The starting design is a nanobody set against a helix-turn-helix protein from the Rhizobium/Agrobacterium group. Nothing here has been tested at the bench: structures and effects on binding are all a model's predictions.

Target sequence: MGHVHRSTLEINMDQIKFEDAPTGAETRTGVSVRIARIAKGYSLEDLAIATGLTEAEILAVEDGLTVDAHHVQRIEHALS

Starting nanobody, numbered sequentially rather than by an antibody scheme: QVQLQESGGGLVQAGGSLRLSCAASAASISGLRVGWYRQAPGKERAAAAAAYSDGTTAAADSVKGRFTISRDNAKNTVYLQMNSLKPEDTAVYYCAASPDNGPIYDYWGQGTQVTVSS

A model of the two together, with the target as the first chain:
């Protein structure tokens, strides 16, 4: 774990509201990916270059629309 | 903030079609990502489709080819066209909106029930 300052790179998870309905695993994974990308300061273009995916493929993962394990794995690896 | 209201739900037979509307008020959806979510009985809420501010759209693998999301910024409305409906599509459908780069959806509608009978 690096020494990243929370105030500059992190989203406060306590402010997330999902209308109290449970969310599925794909949605939770997608939110975590989006937060991690933002925390690293990556644009969608930066992550597309790093992963070889299109921006649309990345957005689909971040919004919980895809179950493609290869796309998720490549993104998670690039953000690790 | 933007306020969202879904409409167009109802009862439909398997193989049928339905179009849901998400009418926005109090603020423009121009510049916002808008998504459709659904929650079937006993299941967790899952993403179905999204439309981004640049005109890009995407749909979940389970509905690809059957559901099409579209937006009309002039009418401040997003649509979900649902074709070839199956009983497993039975759910409450919610629309949600946020900035494209937001980590989560900030604004949610109240939901509209879609029931697909076999």
């Amino acid at each position: 774990m690096g020494h990243v300052h929370r105030s500059t790179l992190e989203i406060n998870m306590d402010q997330i509201k999902f209308e109290d309905a449970p969310t599925g695993a794909e949605t939770r994974t997608g939110v975590s990916v989006r937060i991690a990308r933002i925390a690293k300061g990556y644009s969608l273009e930066d992550l597309a270059i790093a992963t070889g995916l299109t921006e649309a493929e990345i957005l689909a993962v971040e919004d919980g629309l895809t179950v493609d394990a290869h796309h998720v794995q490549r993104i998670e690896h690039a953000l690790s | 903030q933007v306020q969202l209201q879904e409409s167009g739900g109802g009862l439909v037979q398997a193989g049928g079609s339905l179009r849901l509307s998400c009418a926005a008020s109090a603020a423009s959806i121009s510049g916002l990502r808008v998504g459709w979510y659904r929650q079937a009985p006993g299941k967790e809420r899952a993403a179905a489709a999204a439309a981004y501010s640049d005109g890009t759209t995407a749909a979940a693998d389970s509905v690809k080819g059957r559901f099409t999301i579209s937006r009309d910024n002039a009418k401040n409305t997003v649509y979900l066209q649902m074709n070839s409906l199956k009983p497993e599509d039975t759910a409450v459908y919610y629309c949600a909106a946020s900035p494209d780069n937001g980590p989560i959806y900030d604004y949610w509608g109240q939901g509209t029930q879609v029931t697909v009978s076999s």

The binder's CDR3 lies against a target helix bearing Val31, Arg34 and Ile35. From CDR1, Arg33 forms a salt bridge with target Asp63, though it sits near the like charge of target Arg34. From CDR2, Tyr52 rests on target Leu59 and hydrogen-bonds to Asp63. The framework meets target loops around Phe18, Pro22 to Gly24, and Leu65.

What happens with A59L/D100R, in CDR2 and CDR3?

Result: Predicted binding is much weaker. Binder Ala59 only grazes target Leu65, as Asp100 does target Arg34, and the variant cannot be placed with confidence. A positive charge near Arg34 may be unwelcome, but the mutations are not separated here.

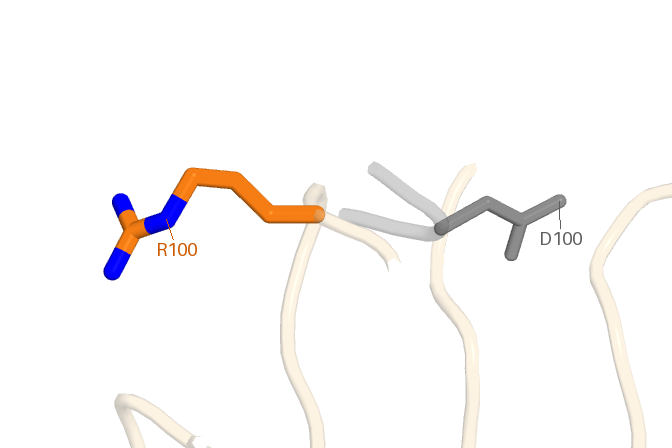
D100R laid onto the earlier pose, with the old side chain gray, the new one orange, and no target residue (otherwise blue) near enough to draw. Dashes in these pictures mark polar contacts in a single prediction; the description keeps to bonds found in a majority of the models.

What does N101D do in CDR3?

Result: Predicted binding is about the same. Asn101 brushes target Arg34 and Ile38, whereas aspartate forms a salt bridge with target Arg37. Binder Arg45 loses its hydrogen bond to the target's Phe18 backbone, perhaps offsetting the gain. The start remains the incumbent, the best design so far.

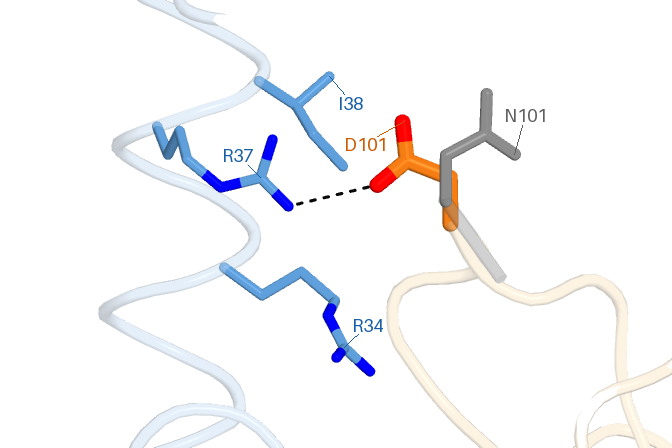
N101D with target Arg34, Arg37 and Ile38.

How does A59L fare alone?

Result: Predicted binding is essentially unchanged, and the incumbent stays. Leucine reaches target Leu65 no better than alanine. This suggests that the first design's collapse comes from D100R, alone or in combination.

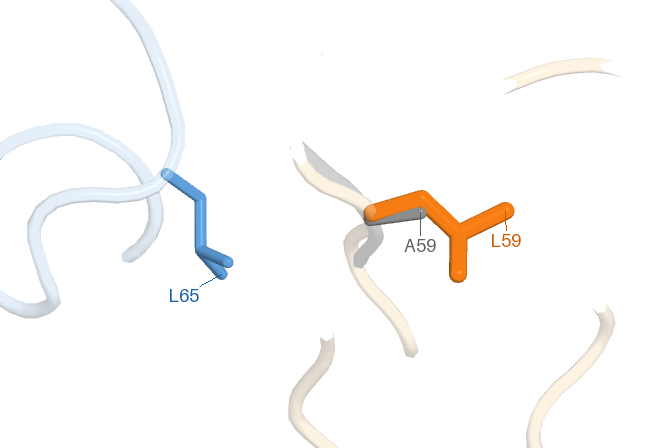
A59L with target Leu65.

What about T56I/P103I, in CDR2 and CDR3?

Result: The pair is predicted to stabilize the complex and becomes the incumbent. Thr56 skims target Ala56, while isoleucine settles against both Ala56 and Leu59. Pro103 leans on target Ile35, while its replacement also reaches Ile11, Ile16 and Arg34. The pose shifts, costing binder Arg45 its bond to target Phe18 and binder Ile104 its contact with target Val31. Burying more greasy surface probably outweighs these losses, though neither mutation can be credited alone.

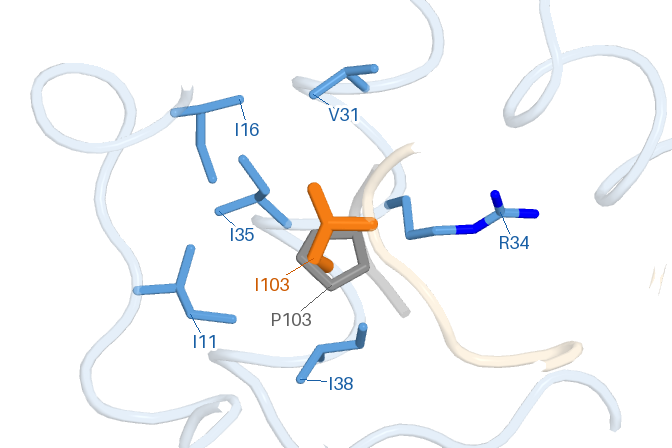
P103I with target Ile11, Ile16, Val31, Arg34, Ile35 and Ile38.

Where does A58V/G102D lead?

Result: Predicted binding hardly moves, so the incumbent holds. Valine in CDR2 turns light contact with target Ala60 and Leu65 into real packing and adds Ala56. In CDR3, however, Gly102's backbone hydrogen bond to target Arg34 disappears, and the binder loses packing against target Pro22 and Ile16. Gains and losses may cancel.

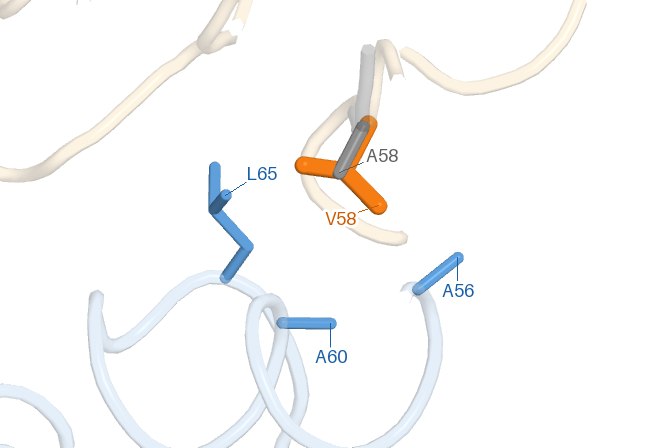
A58V with target Ala56, Ala60 and Leu65.

What follows from I56K/N101A?

Result: These mutations are predicted to impair binding and are dropped. Lys56 gains a salt bridge with target Glu55 but gives up isoleucine's packing against Ala56 and Leu59. Binder position 101 only brushes target Ile38 either way. An exposed ion pair is plausibly a poor trade for hydrophobic contact.

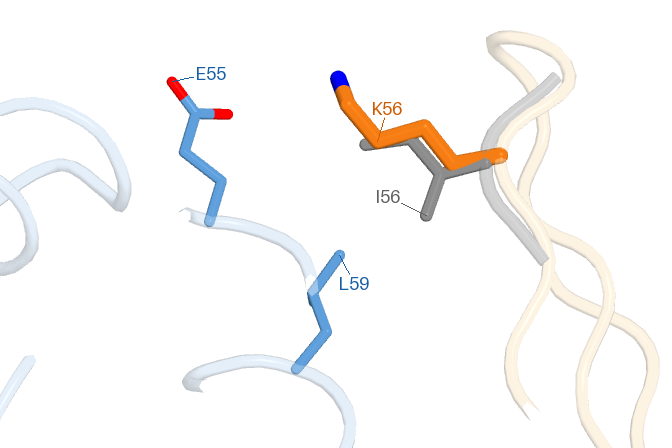
I56K with target Glu55 and Leu59, the old binder laid onto the new pose.

What do R33L/Y52D do in CDR1 and CDR2?

Result: They are predicted to destabilize the complex severely, and no reliable pose emerges. Leucine cannot keep Arg33's salt bridge to target Asp63. Aspartate replaces a ring that covers target Leu59 and hydrogen-bonds to Asp63, likely bringing two acids together. Either change could be responsible.

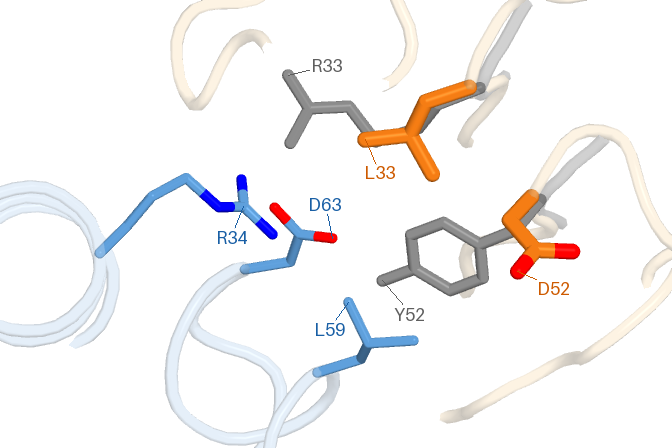
R33L/Y52D laid onto the earlier pose, with target Arg34, Leu59 and Asp63.

How about I103L/Y105R, both in CDR3?

Result: Predicted binding is stronger, giving a new incumbent. Tyr105 scarcely reaches target Asp63, but arginine forms a salt bridge with it and a backbone hydrogen bond to target Glu26. Leu103 keeps only target Ile35 among isoleucine's partners, and the framework loses contacts with target Pro22 and Gly24. The new polar links look the likelier source of the gain.

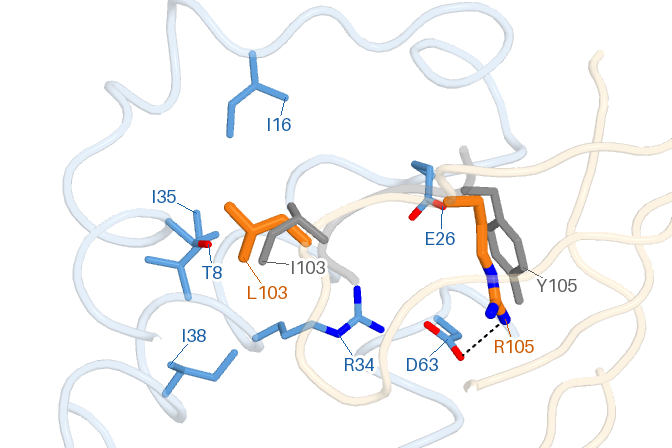
I103L/Y105R with target Thr8, Ile16, Glu26, Arg34, Ile35, Ile38 and Asp63.

What if L103I restores the isoleucine?

Result: Predicted binding stays level, and leucine is kept. Isoleucine touches target Thr8, Ile11, Val31 and Arg34 as well as Ile35, yet the wider contact brings no clear benefit. Either side chain seems to serve.

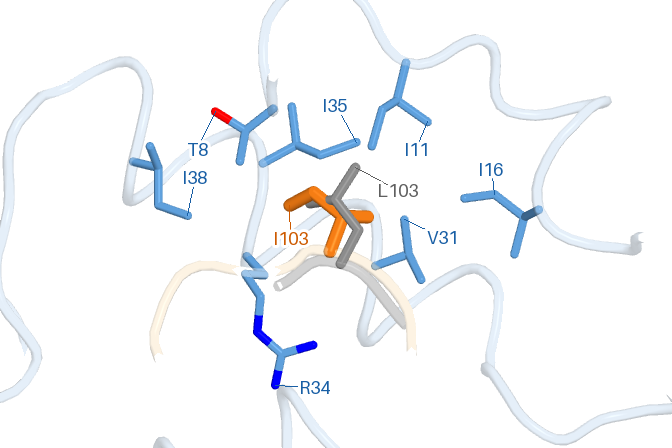
L103I with target Thr8, Ile11, Ile16, Val31, Arg34, Ile35 and Ile38.

And if R105Y restores the tyrosine?

Result: The reversal is predicted to impair binding, so arginine stays. The links to target Asp63 and Glu26 vanish, and binder Ala50 comes away from target Leu59. Together, the two reversals point to Y105R as the useful half of that pair.

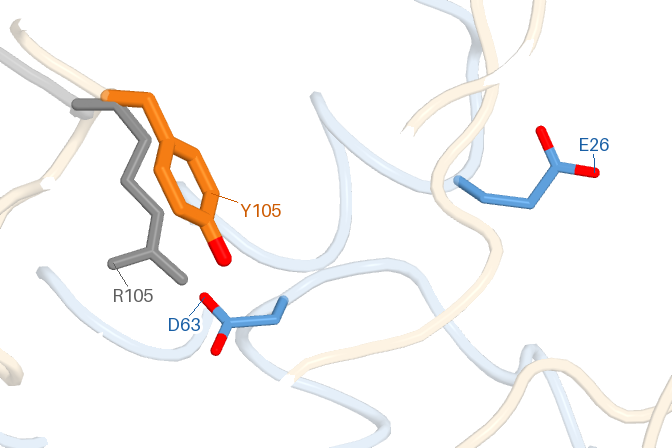
R105Y with target Glu26 and Asp63.

What does Y52R do in CDR2?

Result: It is predicted to improve binding and takes over as the incumbent. In the preceding pose, Tyr52 hydrogen-bonds to target Arg37 and lies against Leu44 and Leu59. Arginine keeps both leucine contacts but puts a like charge near Arg37, so its own contacts do not explain the gain. Small adjustments may help: binder Arg45 regains its backbone bond with target Gly24, and binder Ile56 gains contact with target Leu59.

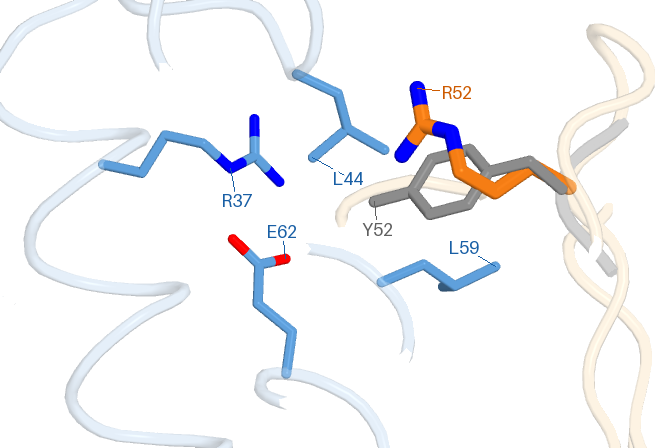
Y52R with target Arg37, Leu44, Leu59 and Glu62.

What comes of I56R/I104R?

Result: Predicted binding is far weaker. Binder Ile56 sits against target Glu55, Ala56 and Leu59, and Ile104 against target Glu26. Arginines might seem suited to those glutamates, yet the variant finds no dependable pose. Lost hydrophobic packing at either site is a possible cause.

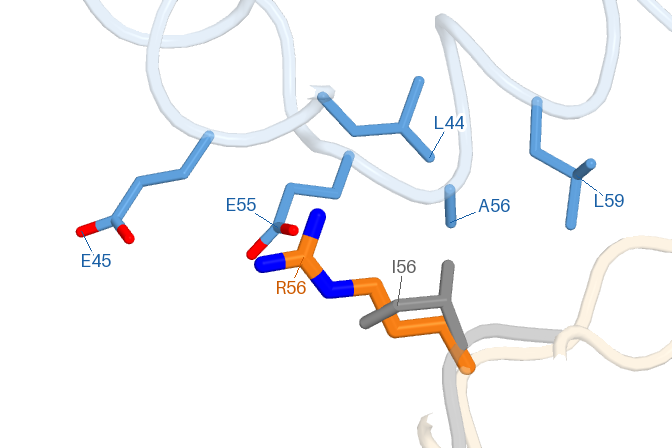
I56R laid onto the earlier pose, with target Leu44, Glu45, Glu55, Ala56 and Leu59.

How does the complex respond to R52Y/L103V?

Result: The pair is predicted to destabilize it greatly. Tyr52 recovers its hydrogen bond to target Arg37. Val103 keeps target Ile35 and makes a backbone bond to Arg34, but loses leucine's packing against Thr8 and Arg34. Binder Arg33 no longer nestles against target Asp63, and the framework releases target Thr23. Undoing Y52R presumably costs something, and the shorter valine may cost more.

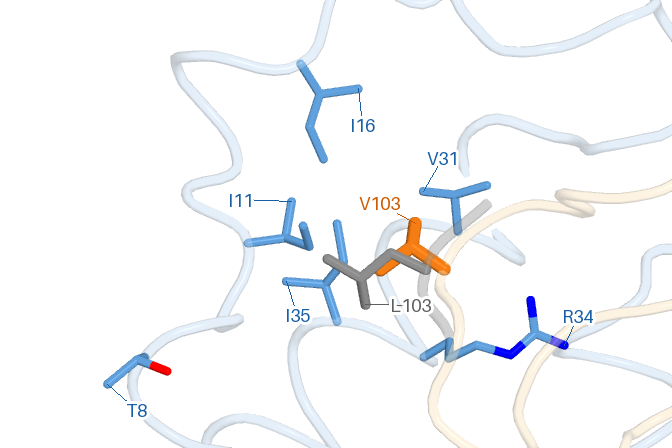
L103V with target Thr8, Ile11, Ile16, Val31, Arg34 and Ile35.

What is the effect of N101W/I104N in CDR3?

Result: Predicted binding is weaker. In the incumbent, Asn101 hydrogen-bonds to target Arg37 and rests against Ile38, whereas tryptophan merely skims Ile38. Asn104 trades packing against target Glu26 for a hydrogen bond to the target's Lys17 backbone, and binder Arg45 loses its bond with target Gly24. The new bond apparently cannot repay these losses.

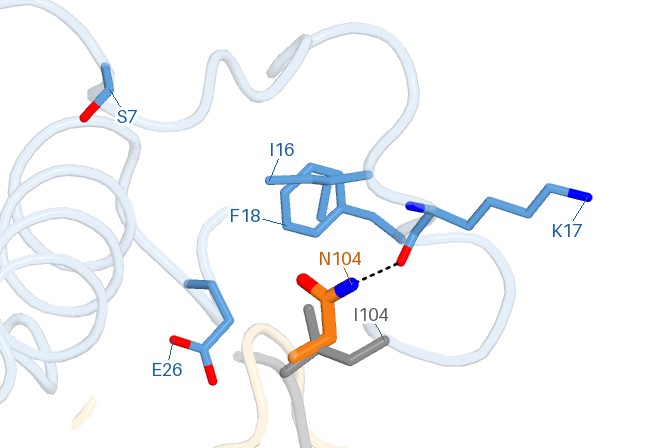
I104N with target Ser7, Ile16, Lys17, Phe18 and Glu26.

What about R52P/L103Y?

Result: This design is predicted to impair binding badly. Pro52 keeps target Leu59 but loses Leu44. Tyr103 lies against target Ile11, Ile35 and Ile38, with a backbone bond to Arg34. Binder Arg33 shifts its packing from target Asp63 to Arg34, and the hold on target Thr23 goes again. Proline may strain CDR2, or the ring may displace CDR3.

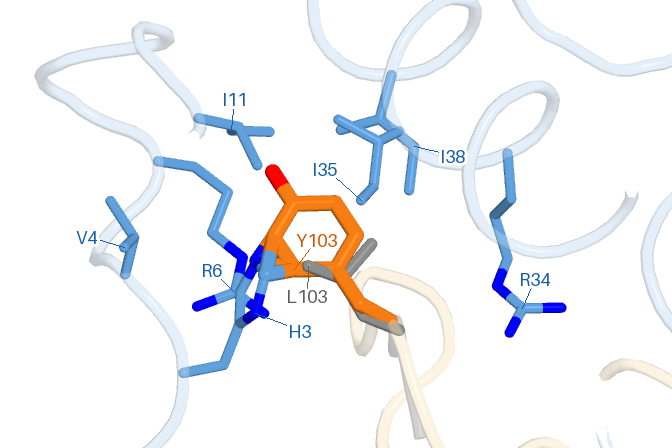
L103Y with target His3, Val4, Arg6, Ile11, Arg34, Ile35 and Ile38.

What happens with R52F/I56R, both in CDR2?

Result: Predicted binding is much weaker, and the pose is left uncertain. Both original residues cover target Leu59. Every design with a positive charge at binder position 56 has lost ground, which suggests that site prefers a nonpolar side chain, although each carried a second mutation.

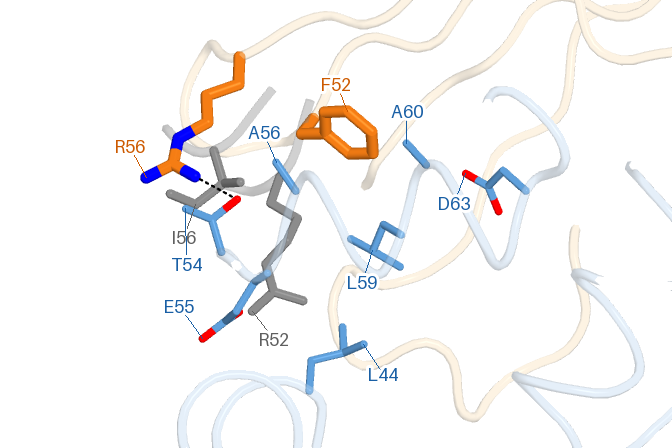
R52F/I56R laid onto the earlier pose, with target Leu44, Thr54, Glu55, Ala56, Leu59, Ala60 and Asp63.

The best design overall is the incumbent established by Y52R. It carries Y52R/T56I/P103L/Y105R, has a confidently modelled interface, and is predicted to bind far more strongly than the start.

Final sequence: QVQLQESGGGLVQAGGSLRLSCAASAASISGLRVGWYRQAPGKERAAAAAARSDGITAAADSVKGRFTISRDNAKNTVYLQMNSLKPEDTAVYYCAASPDNGLIRDYWGQGTQVTVSS

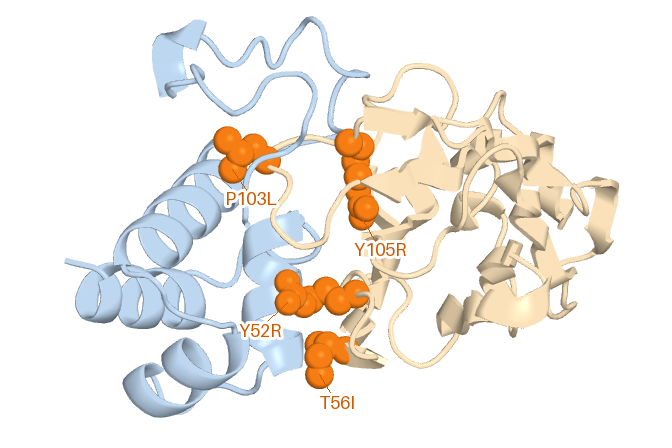
The final complex, with the target pale blue, the binder pale orange and the side chains that differ from the start as orange spheres.

For this target, the predictions favor positive charge around its Asp63, supplied by binder Arg33 and Arg105, with the latter's value shown in isolation. They favor covering the target's Leu44, Ala56 and Leu59 with binder Arg52, which outperforms tyrosine, and nonpolar Ile56. Against target Ile35, binder position 103 does equally well with leucine or isoleucine. The best design also keeps Asn101, Gly102 and Ile104 in CDR3, along with framework backbone bonds to target Thr23, Gly24 and Leu65.

The predictions lean against stripping the partners of target Asp63, putting arginine at binder position 100, making binder positions 56 or 104 charged or polar, and using valine or tyrosine at 103, though these warnings all come from paired mutations. An added salt bridge or a wider contact does not by itself assure stronger predicted binding.